# Substitutions in an antibody Fv against a GntR family transcriptional regulator

The starting design is an antibody Fv set against a largely helical patch of a GntR family transcriptional regulator, whose sequence here may cover only one domain. All structures and binding effects are computed rather than measured, so they may be mistaken.

Target: MLVQIDPSSTVPLFEQVAASLRRSLADGRPAAGQQLPPARELAAALEINVHTVLRAYALLRDEGLIDLRRRRGAVVIGGAPSRARLAELAEDLVREAKRAGVGLDELTGVLKEKYS

Starting design: VH: QVQLQQSGADLVRPGASVKLSCTASGFTISTDLMHWVKQRPEQGLEWIGRINPKRGSAKYAPKFQDKATLTADTSSNTAYLQLSSLTSEDTAVYYCGRLDEDDSWGQGTTLTVSS VL: DIVMTQSQKLMSTSVGDRVSITCKASQIVYNIVAWYQQKPGQSPKPLIYLASDRYTGVPDRFTGSGSGTDFTLTINNVQSDDLADYFCLQAYSDVNTFGAGTKLELK

Predicted starting complex, target first:
């Protein structure tokens, strides 16, 4: 599993770590039931604060992609690839909506209509 | 069980250098970043810096850039803090620790700088 | 460097009280703030990380809150064992910084 960060970016490091991990989870790497590295190991490999990695892991937990266990790290939960892929598709949708000048209320309406 | 054992108290003269040690058991320091913290008597905590023992790379708070040198020896599972050009301002307790989900700290090393 | 300001240097309380210890960052640190407890002659002990998450073994009467620049550690139903110094730490920057600390003592 490869995590890439750019310290010169204006994007906070924890968001960059989360995005990189989310992308790997969308690809099924690691698979459900497997573990992400312990936060301290990933932080050492990336040369960043462990709290930055913990923040990224907390985001993935809140998104329903991993289960955080005491001292055993993060376990990928069932359905993580589908949920991570959905999150990526939503980002693409939002980007295209902004490019087309479609506001949030209009976009929400489109989604409600299509979901029904 | 995770433990960090620090070297014993030291009494040194102004102008000297000292090297404090922090030996880990229950984990291998090459998988962690190791941090150092200073606390002067009856005062707060100051972050000195951290070392990546595997790479030998360190980051320092600006205040300590010219005072402290962090090193590590993975074969002895030991991190080191070297302090140079000692003054009375360096009299303090020095802690080593790792910062993760189950944080752990050494017992501290008391350094006294006195003529 | 990011300055962490704990404006309350000393707080007096009674057993059973609710106390709140504040910490303000000089710039946005999101929620990447930790709280430590230190009793005389002991090493610092972690309480809270990511502003509100308790470390294992920390009683739930300790709660953390805040995001951005303003952070609070709240101790409900203070016990005599809670009388200690409390420090916030920001770990958002490559250079970590502690607050100066807040001493909690018994009236």
């Amino acid at each position: 599993m490869l995590v890439q960060i750019d310290p010169s970016s204006t994007v906070p490091l924890f968001e960059q770590v989360a995005a990189s991990l989310r992308r790997s989870l969308a690809d099924g790497r690691p698979a459900a039931g497997q573990q992400l590295p312990p936060a301290r190991e990933l932080a050492a490999a990336l040369e960043i604060n462990v709290h930055t990695v913990l923040r990224a892991y907390a985001l993935l937990r809140d998104e329903g992609l991993i289960d955080l266990r005491r001292r055993r790290g993060a376990v990928v939960i069932g359905g993580a690839p589908s949920r991570a892929r959905l999150a990526e598709l939503a980002e693409d949708l939002v980007r295209e909506a902004k490019r087309a000048g479609v506001g949030l209320d209009e976009l929400t309406g489109v989604l409600k209509e299509k979901y029904s | 069980q995770v433990q960090l054992q620090q070297s014993g108290a030291d009494l040194v003269r102004p102008g000297a250098s000292v090297k404090l040690s922090c030996t880990a058991s229950g984990f291998t320091i090459s998988t962690d970043l190791m941090h150092w913290v200073k606390q002067r008597p009856e005062q707060g905590l100051e972050w000195i810096g951290r070392i990546n023992p595997k790479r030998g790379s360190a980051k320092y708070a600006p205040k300590f850039q010219d005072k402290a040198t962090l090193t590590a020896d993975t074969s002895s599972n030991t991190a080191y803090l070297q302090l140079s050009s000692l003054t009375s301002e360096d009299t303090a307790v020095y802690y080593c620790g790792r910062l993760d989900e189950d944080d752990s700290w050494g017992q501290g090393t008391t350094l006294t700088v006195s003529s | 460097d990011i300055v962490m300001t704990q404006s309350q240097k000393l707080m007096s309380t009674s057993v059973g009280d609710r106390v709140s210890i504040t910490c303000k960052a000089s710039q946005i640190v999101y929620n990447i703030v930790a709280w430590y407890q230190q009793k005389p002659g002991q090493s610092p002990k972690p309480l809270i990380y990511l502003a509100s998450d308790r470390y294992t073994g920390v009683p739930d009467r300790f709660t953390g809150s805040g995001s951005g620049t303003d952070f609070t550690l709240t101790i409900n139903n203070v016990q005599s064992d809670d009388l200690a110094d409390y420090f916030c730490l920001q770990a958002y920057s490559d250079v970590n910084t502690f607050g100066a600390g807040t001493k909690l003592e018994l009236k």

Numbering runs sequentially along each chain. Heavy-chain Arg50, Asn52, Arg55 and Ser57 surround target Glu47, while heavy-chain Asp32 pairs with target Arg40. Light-chain CDR-L1 and CDR-L2 cover target Pro12, Phe14, His51, Leu54 and Arg55, and CDR-L3 hydrogen-bonds to target Asn49. Each trial is compared with the template, the best design so far.

## Trial 1: heavy-chain Ser57 to Thr

The Ser57 to Thr variant's engagement with the target likely remains steady. Both side chains offer a hydroxyl from CDR-H2 to target Glu47, and the added methyl makes no new contact. The template keeps Ser.

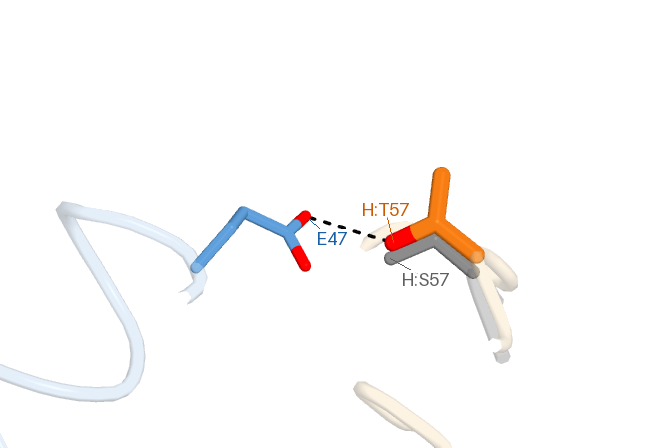
Heavy-chain Ser57 to Thr beside target Glu47, with the old side chain gray, the new one orange and the target blue. Here and below, any dashes link polar atoms that lie close in one sampled model; the description keeps to bonds found in a majority of the models.

## Trial 2: light-chain Tyr30 to Leu

Tyr30 to Leu is predicted to be unfavorable for binding. The CDR-L1 tyrosine rests against target Pro12 and Phe14, whereas leucine reaches only Phe14. Light-chain Asn31 and Ile32 also lose their packing against target Arg55, suggesting that the broad ring helps seat the loop. Tyr stays.

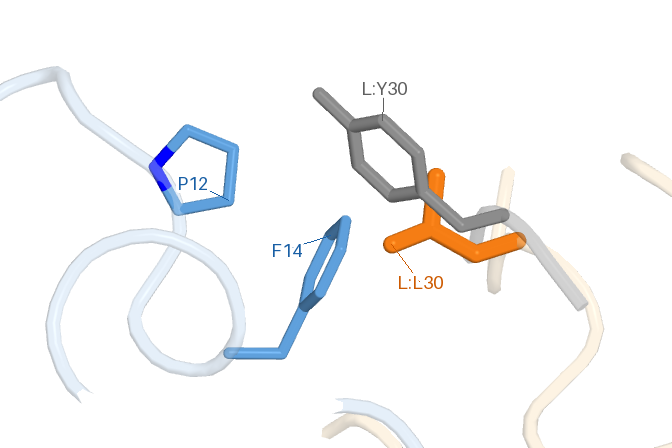
Light-chain Tyr30 to Leu, with target Pro12 and Phe14.

## Trial 3: light-chain Asn31 to Asp

Put simply, Asn31 to Asp is expected to make this binder hold the target more tightly. This CDR-L1 residue still lies against target Arg55, but its hydrogen bond becomes a salt bridge. Since the shape hardly changes, the negative charge probably supplies the gain. Asp31 enters the template.

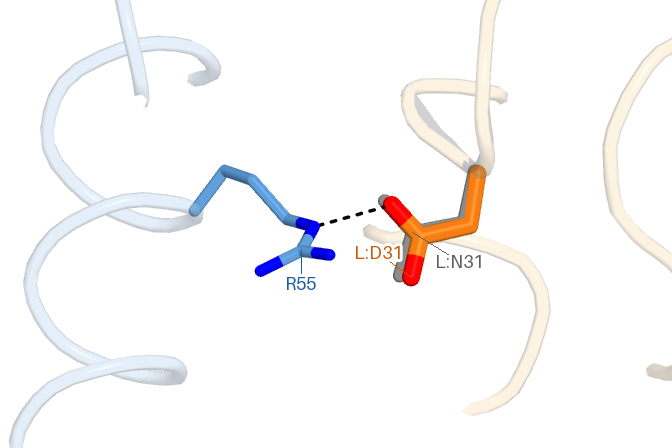
Light-chain Asn31 to Asp, with target Arg55.

## Trial 4: light-chain Tyr55 to Arg

Tyr55 to Arg neither helps nor hurts modelled binding. The CDR-L2 tyrosine only grazes target His51, and arginine finds no lasting partner, so little seems to be at stake. The template is unchanged.

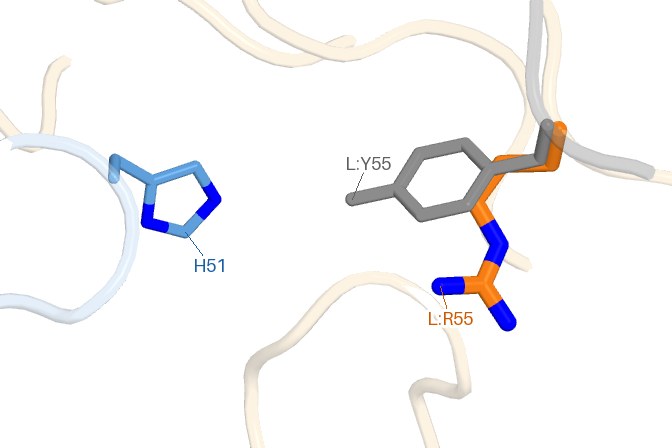
Light-chain Tyr55 to Arg, with target His51.

## Trial 5: heavy-chain Arg55 to Gln and Leu99 to Ile, light-chain Ser93 to Arg

With these three substitutions, the binder is predicted to bind less strongly. Heavy-chain Arg55 forms a salt bridge with target Glu47 and a hydrogen bond to the backbone of target Ala45; glutamine merely brushes Glu47. Light-chain position 93 loses its backbone hydrogen bond to target Asn49.

Heavy-chain Ile99 sits closer against target Val50 and His51, and light-chain Tyr55 gains a hydrogen bond to that histidine. The losses apparently outweigh these gains, though no single substitution can be blamed. None is kept.

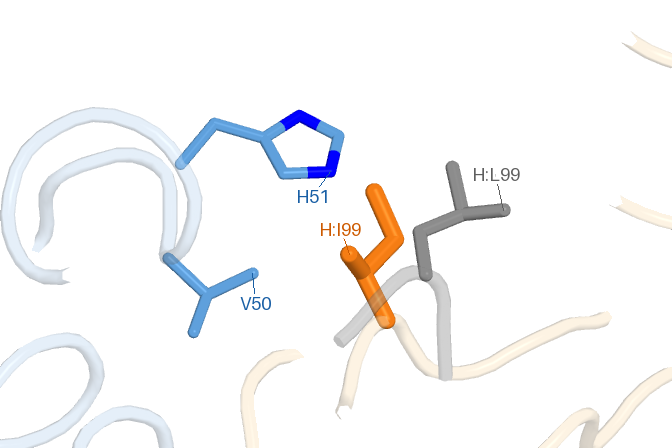
Heavy-chain Leu99 to Ile, with target Val50 and His51.

## Trial 6: heavy-chain Thr31 to Ala and Arg55 to Asn, light-chain Tyr92 to Trp

This variant's engagement with the target likely fades sharply. Heavy-chain Asn55 hydrogen-bonds to target Glu47 but lacks arginine's charge and its reach to target Ala45, and heavy-chain Asn52 stops packing against Glu47. Heavy-chain position 31 remains marginal, while light-chain Trp92 gains contact with target Pro12 and Phe14. Losing heavy-chain Arg55 is again a plausible cause, but it is not isolated. The template stands.

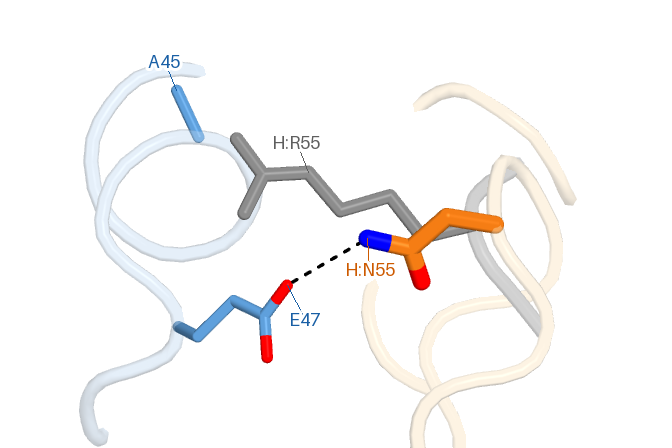
Heavy-chain Arg55 to Asn, with target Ala45 and Glu47.

## Trial 7: light-chain Ala91 to Asp

Ala91 to Asp is computed to be neutral for binding. This CDR-L3 position keeps its backbone hydrogen bond to target Asn49 and adds a hydrogen bond to target His51. Heavy-chain Asp100 gains a salt bridge to target Arg40, but heavy-chain Arg50 trades its bridge to target Glu47 for a hydrogen bond to Asn49. The changes may cancel, and Ala stays.

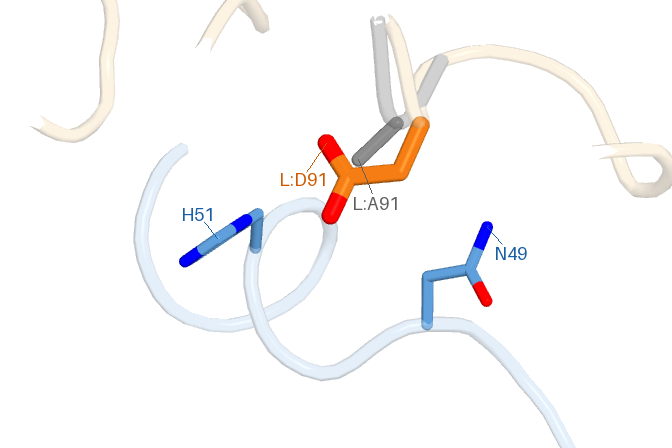
Light-chain Ala91 to Asp, with target Asn49 and His51.

## Trial 8: light-chain Asp31 to Tyr

Asp31 to Tyr is expected to make this binder grip the target far less tightly. Tyrosine still lies against target Arg55, but the salt bridge is gone, and new backbone hydrogen bonds elsewhere do not compensate. Uncharged asparagine carried a smaller penalty here, so the ring's bulk may add to the cost. Asp31 stays.

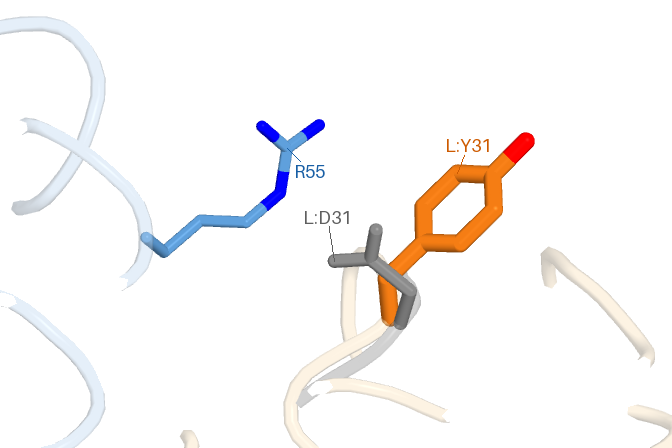
Light-chain Asp31 to Tyr, with target Arg55.

## Trial 9: light-chain Leu50 to Glu

Leu50 to Glu hurts predicted binding severely. The CDR-L2 leucine nestles against target Leu54 and Arg55. The variant yields no reliable bound structure, so its contacts are unknown. Placing a carboxylate against Leu54 may be costly even with an arginine nearby. Leu is retained.

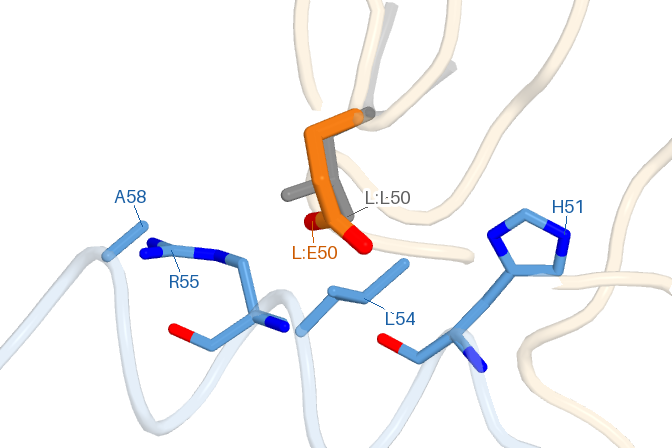
Light-chain Leu50 to Glu, with target His51, Leu54, Arg55 and Ala58.

## Trial 10: heavy-chain Asp32 to Ser

With Asp32 changed to Ser, the binder is predicted to bind more strongly. In CDR-H1, packing and a salt bridge with target Arg40 give way to a hydrogen bond, while heavy-chain Thr31 settles against target Glu41. The contacts do not fully explain the gain, but a smaller, neutral residue may let the loop fit better. Ser32 joins the template.

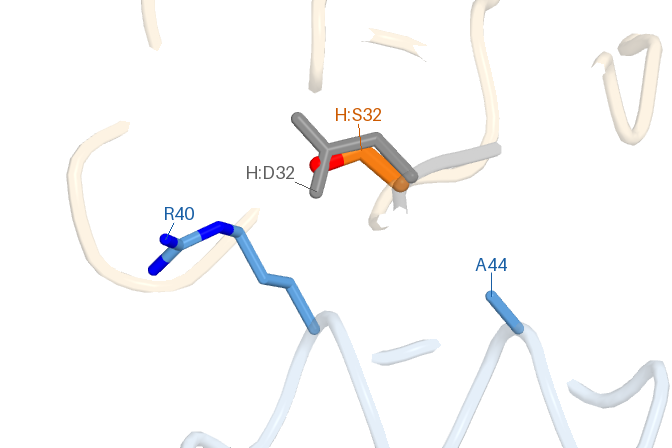
Heavy-chain Asp32 to Ser, with target Arg40 and Ala44.

## Trial 11: heavy-chain Asn52 to Gln and Ser57 to Thr, light-chain Tyr55 to Thr

This variant's engagement with the target likely intensifies. The longer heavy-chain Gln52 keeps the hydrogen bond to the backbone of target Ala44 and now packs against that residue, while giving up a hydrogen bond to target Glu47. Heavy-chain Thr57 keeps its bond to Glu47, and heavy-chain Arg50 gains one to the Glu47 backbone. Light-chain Thr55 makes no steady contact, and CDR-H3 loses contacts with target Ala39 and Arg40.

Thr57 alone was neutral earlier, which makes Gln52 a plausible contributor, but the credit belongs to the group. All three are carried forward.

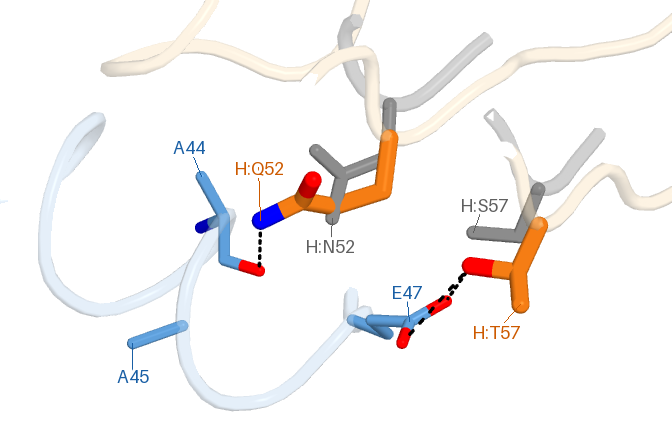
Heavy-chain Asn52 to Gln and Ser57 to Thr, with target Ala44, Ala45 and Glu47.

## Trial 12: light-chain Tyr92 to Phe

Tyr92 to Phe appears neutral for modelled binding. Either CDR-L3 ring only skims the target near Pro12, so the hydroxyl seems dispensable. The template keeps Tyr.

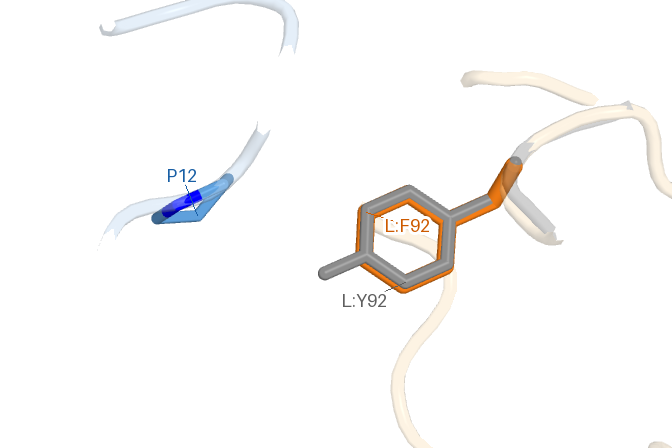
Light-chain Tyr92 to Phe, with target Pro12.

## Trial 13: light-chain Asp94 to Asn

Put simply, Asp94 to Asn is expected to leave the binder holding on much as before. A glancing CDR-L3 contact shifts from target Asn49 to Glu47 and Ile48. Heavy-chain Asp100 gains a salt bridge to target Arg40, again without evident benefit. Asp stays.

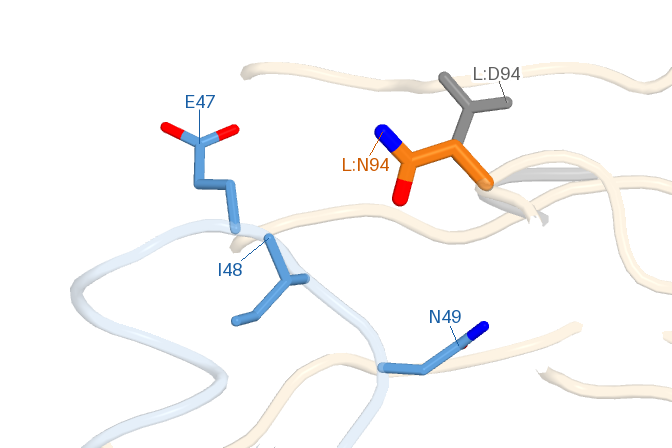
Light-chain Asp94 to Asn, with target Glu47, Ile48 and Asn49.

## Trial 14: heavy-chain Gln52 to Asn, light-chain Asp31 to Asn and Ala91 to Asn

Together these substitutions hurt computed binding. Heavy-chain Asn52 regains a hydrogen bond to target Glu47 but stops packing against target Ala44, and heavy-chain Arg50 loses its bond to the Glu47 backbone. Light-chain Asn31 gives up the salt bridge to target Arg55, while light-chain Asn91 adds a hydrogen bond to target His51. The decline fits the earlier preference for Asp31, although the effects cannot be separated. None is adopted.

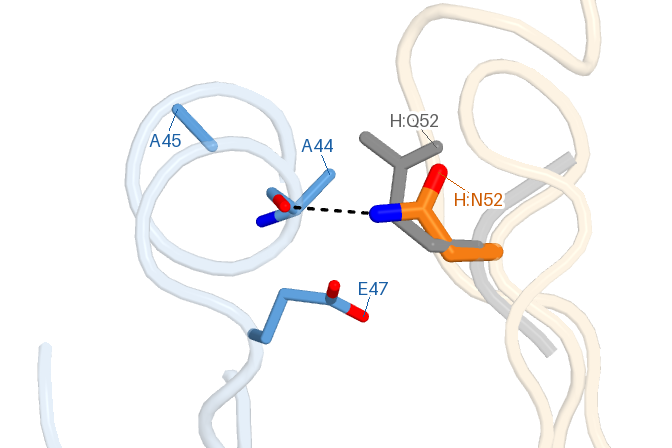
Heavy-chain Gln52 to Asn, with target Ala44, Ala45 and Glu47.

## Trial 15: heavy-chain Thr28 to Ser

With Thr28 changed to Ser, the binder is predicted to bind about as strongly. Neither residue at this CDR-H1 position makes lasting contact with the target. The template is unchanged.

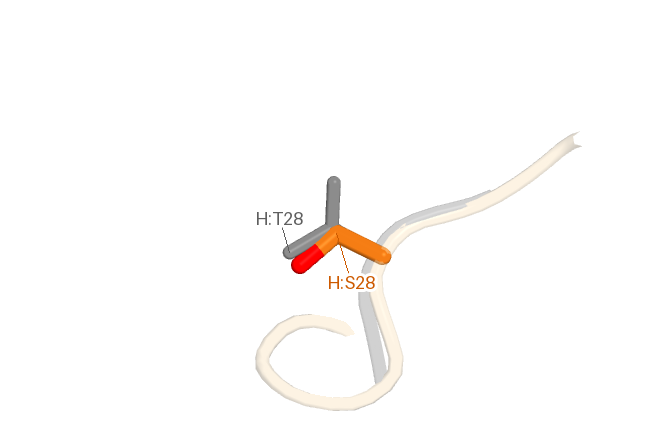
Heavy-chain Thr28 to Ser, with no target residue close enough to draw.

## Trial 16: heavy-chain Thr57 to Lys

The Thr57 to Lys variant's engagement with the target likely fades. Lysine replaces the hydrogen bond to target Glu47 with packing and a salt bridge, but heavy-chain Arg50 loses its own bridge to that glutamate. Another positive charge probably competes with those already there. Thr stays.

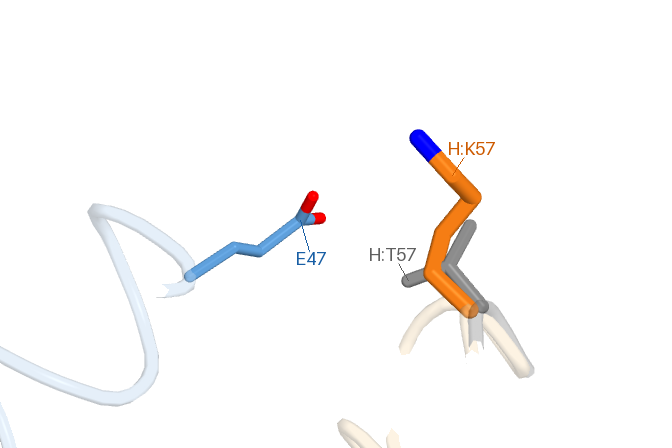
Heavy-chain Thr57 to Lys, with target Glu47.

## Trial 17: light-chain Tyr92 to Gln

Tyr92 to Gln is predicted to be neutral for binding. Glutamine only grazes target Phe14, and light-chain Ala91 adds packing against target Asn49. This peripheral position seems not to need a ring. The template keeps Tyr.

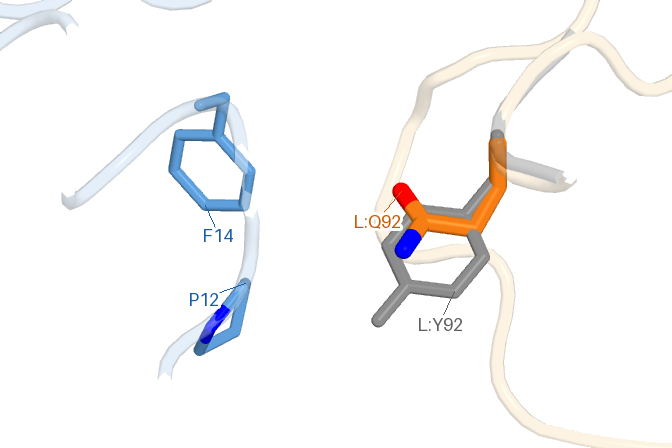
Light-chain Tyr92 to Gln, with target Pro12 and Phe14.

## The resulting design

The best design is the template from trial 11, carrying heavy-chain Ser32, Gln52 and Thr57 with light-chain Asp31 and Thr55. Its predicted binding is far better than the start's, and its interface is modelled with confidence.

Final design: VH: QVQLQQSGADLVRPGASVKLSCTASGFTISTSLMHWVKQRPEQGLEWIGRIQPKRGTAKYAPKFQDKATLTADTSSNTAYLQLSSLTSEDTAVYYCGRLDEDDSWGQGTTLTVSS VL: DIVMTQSQKLMSTSVGDRVSITCKASQIVYDIVAWYQQKPGQSPKPLIYLASDRTTGVPDRFTGSGSGTDFTLTINNVQSDDLADYFCLQAYSDVNTFGAGTKLELK

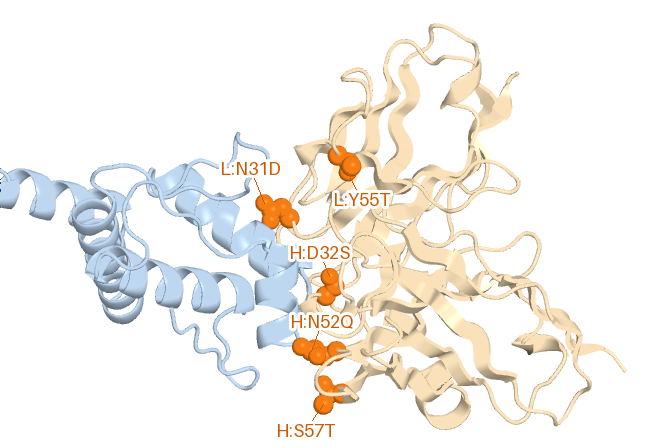
The whole final complex, with the target pale blue, the binder pale orange and side chains that differ from the start as orange spheres.

## What this target wants from a binder

Around target Glu47, the predictions favor arginines at heavy-chain positions 50 and 55 and a small hydroxyl side chain at 57. Heavy-chain Gln52 fits against target Ala44, though its benefit appears only in combination. Near target Arg40, they prefer serine to aspartate at heavy-chain position 32, even though the serine's hydrogen bond does not persist in the final model.

On the light chain, they favor Asp31 opposite target Arg55, the Tyr30 ring over target Pro12 and Phe14, and nonpolar Leu50 against target Leu54. Light-chain Ala91, Ser93 and Asn96 hold target Asn49 through hydrogen bonds. Heavy-chain position 28 and light-chain positions 55, 92 and 94 tolerate the single substitutions tried.

The predictions argue against leucine at light-chain position 30, tyrosine at 31, glutamate at 50, and lysine at heavy-chain position 57. They also disfavor both combinations that remove heavy-chain Arg55. An added salt bridge is not enough in itself, and appears most useful where it leaves neighboring interactions intact.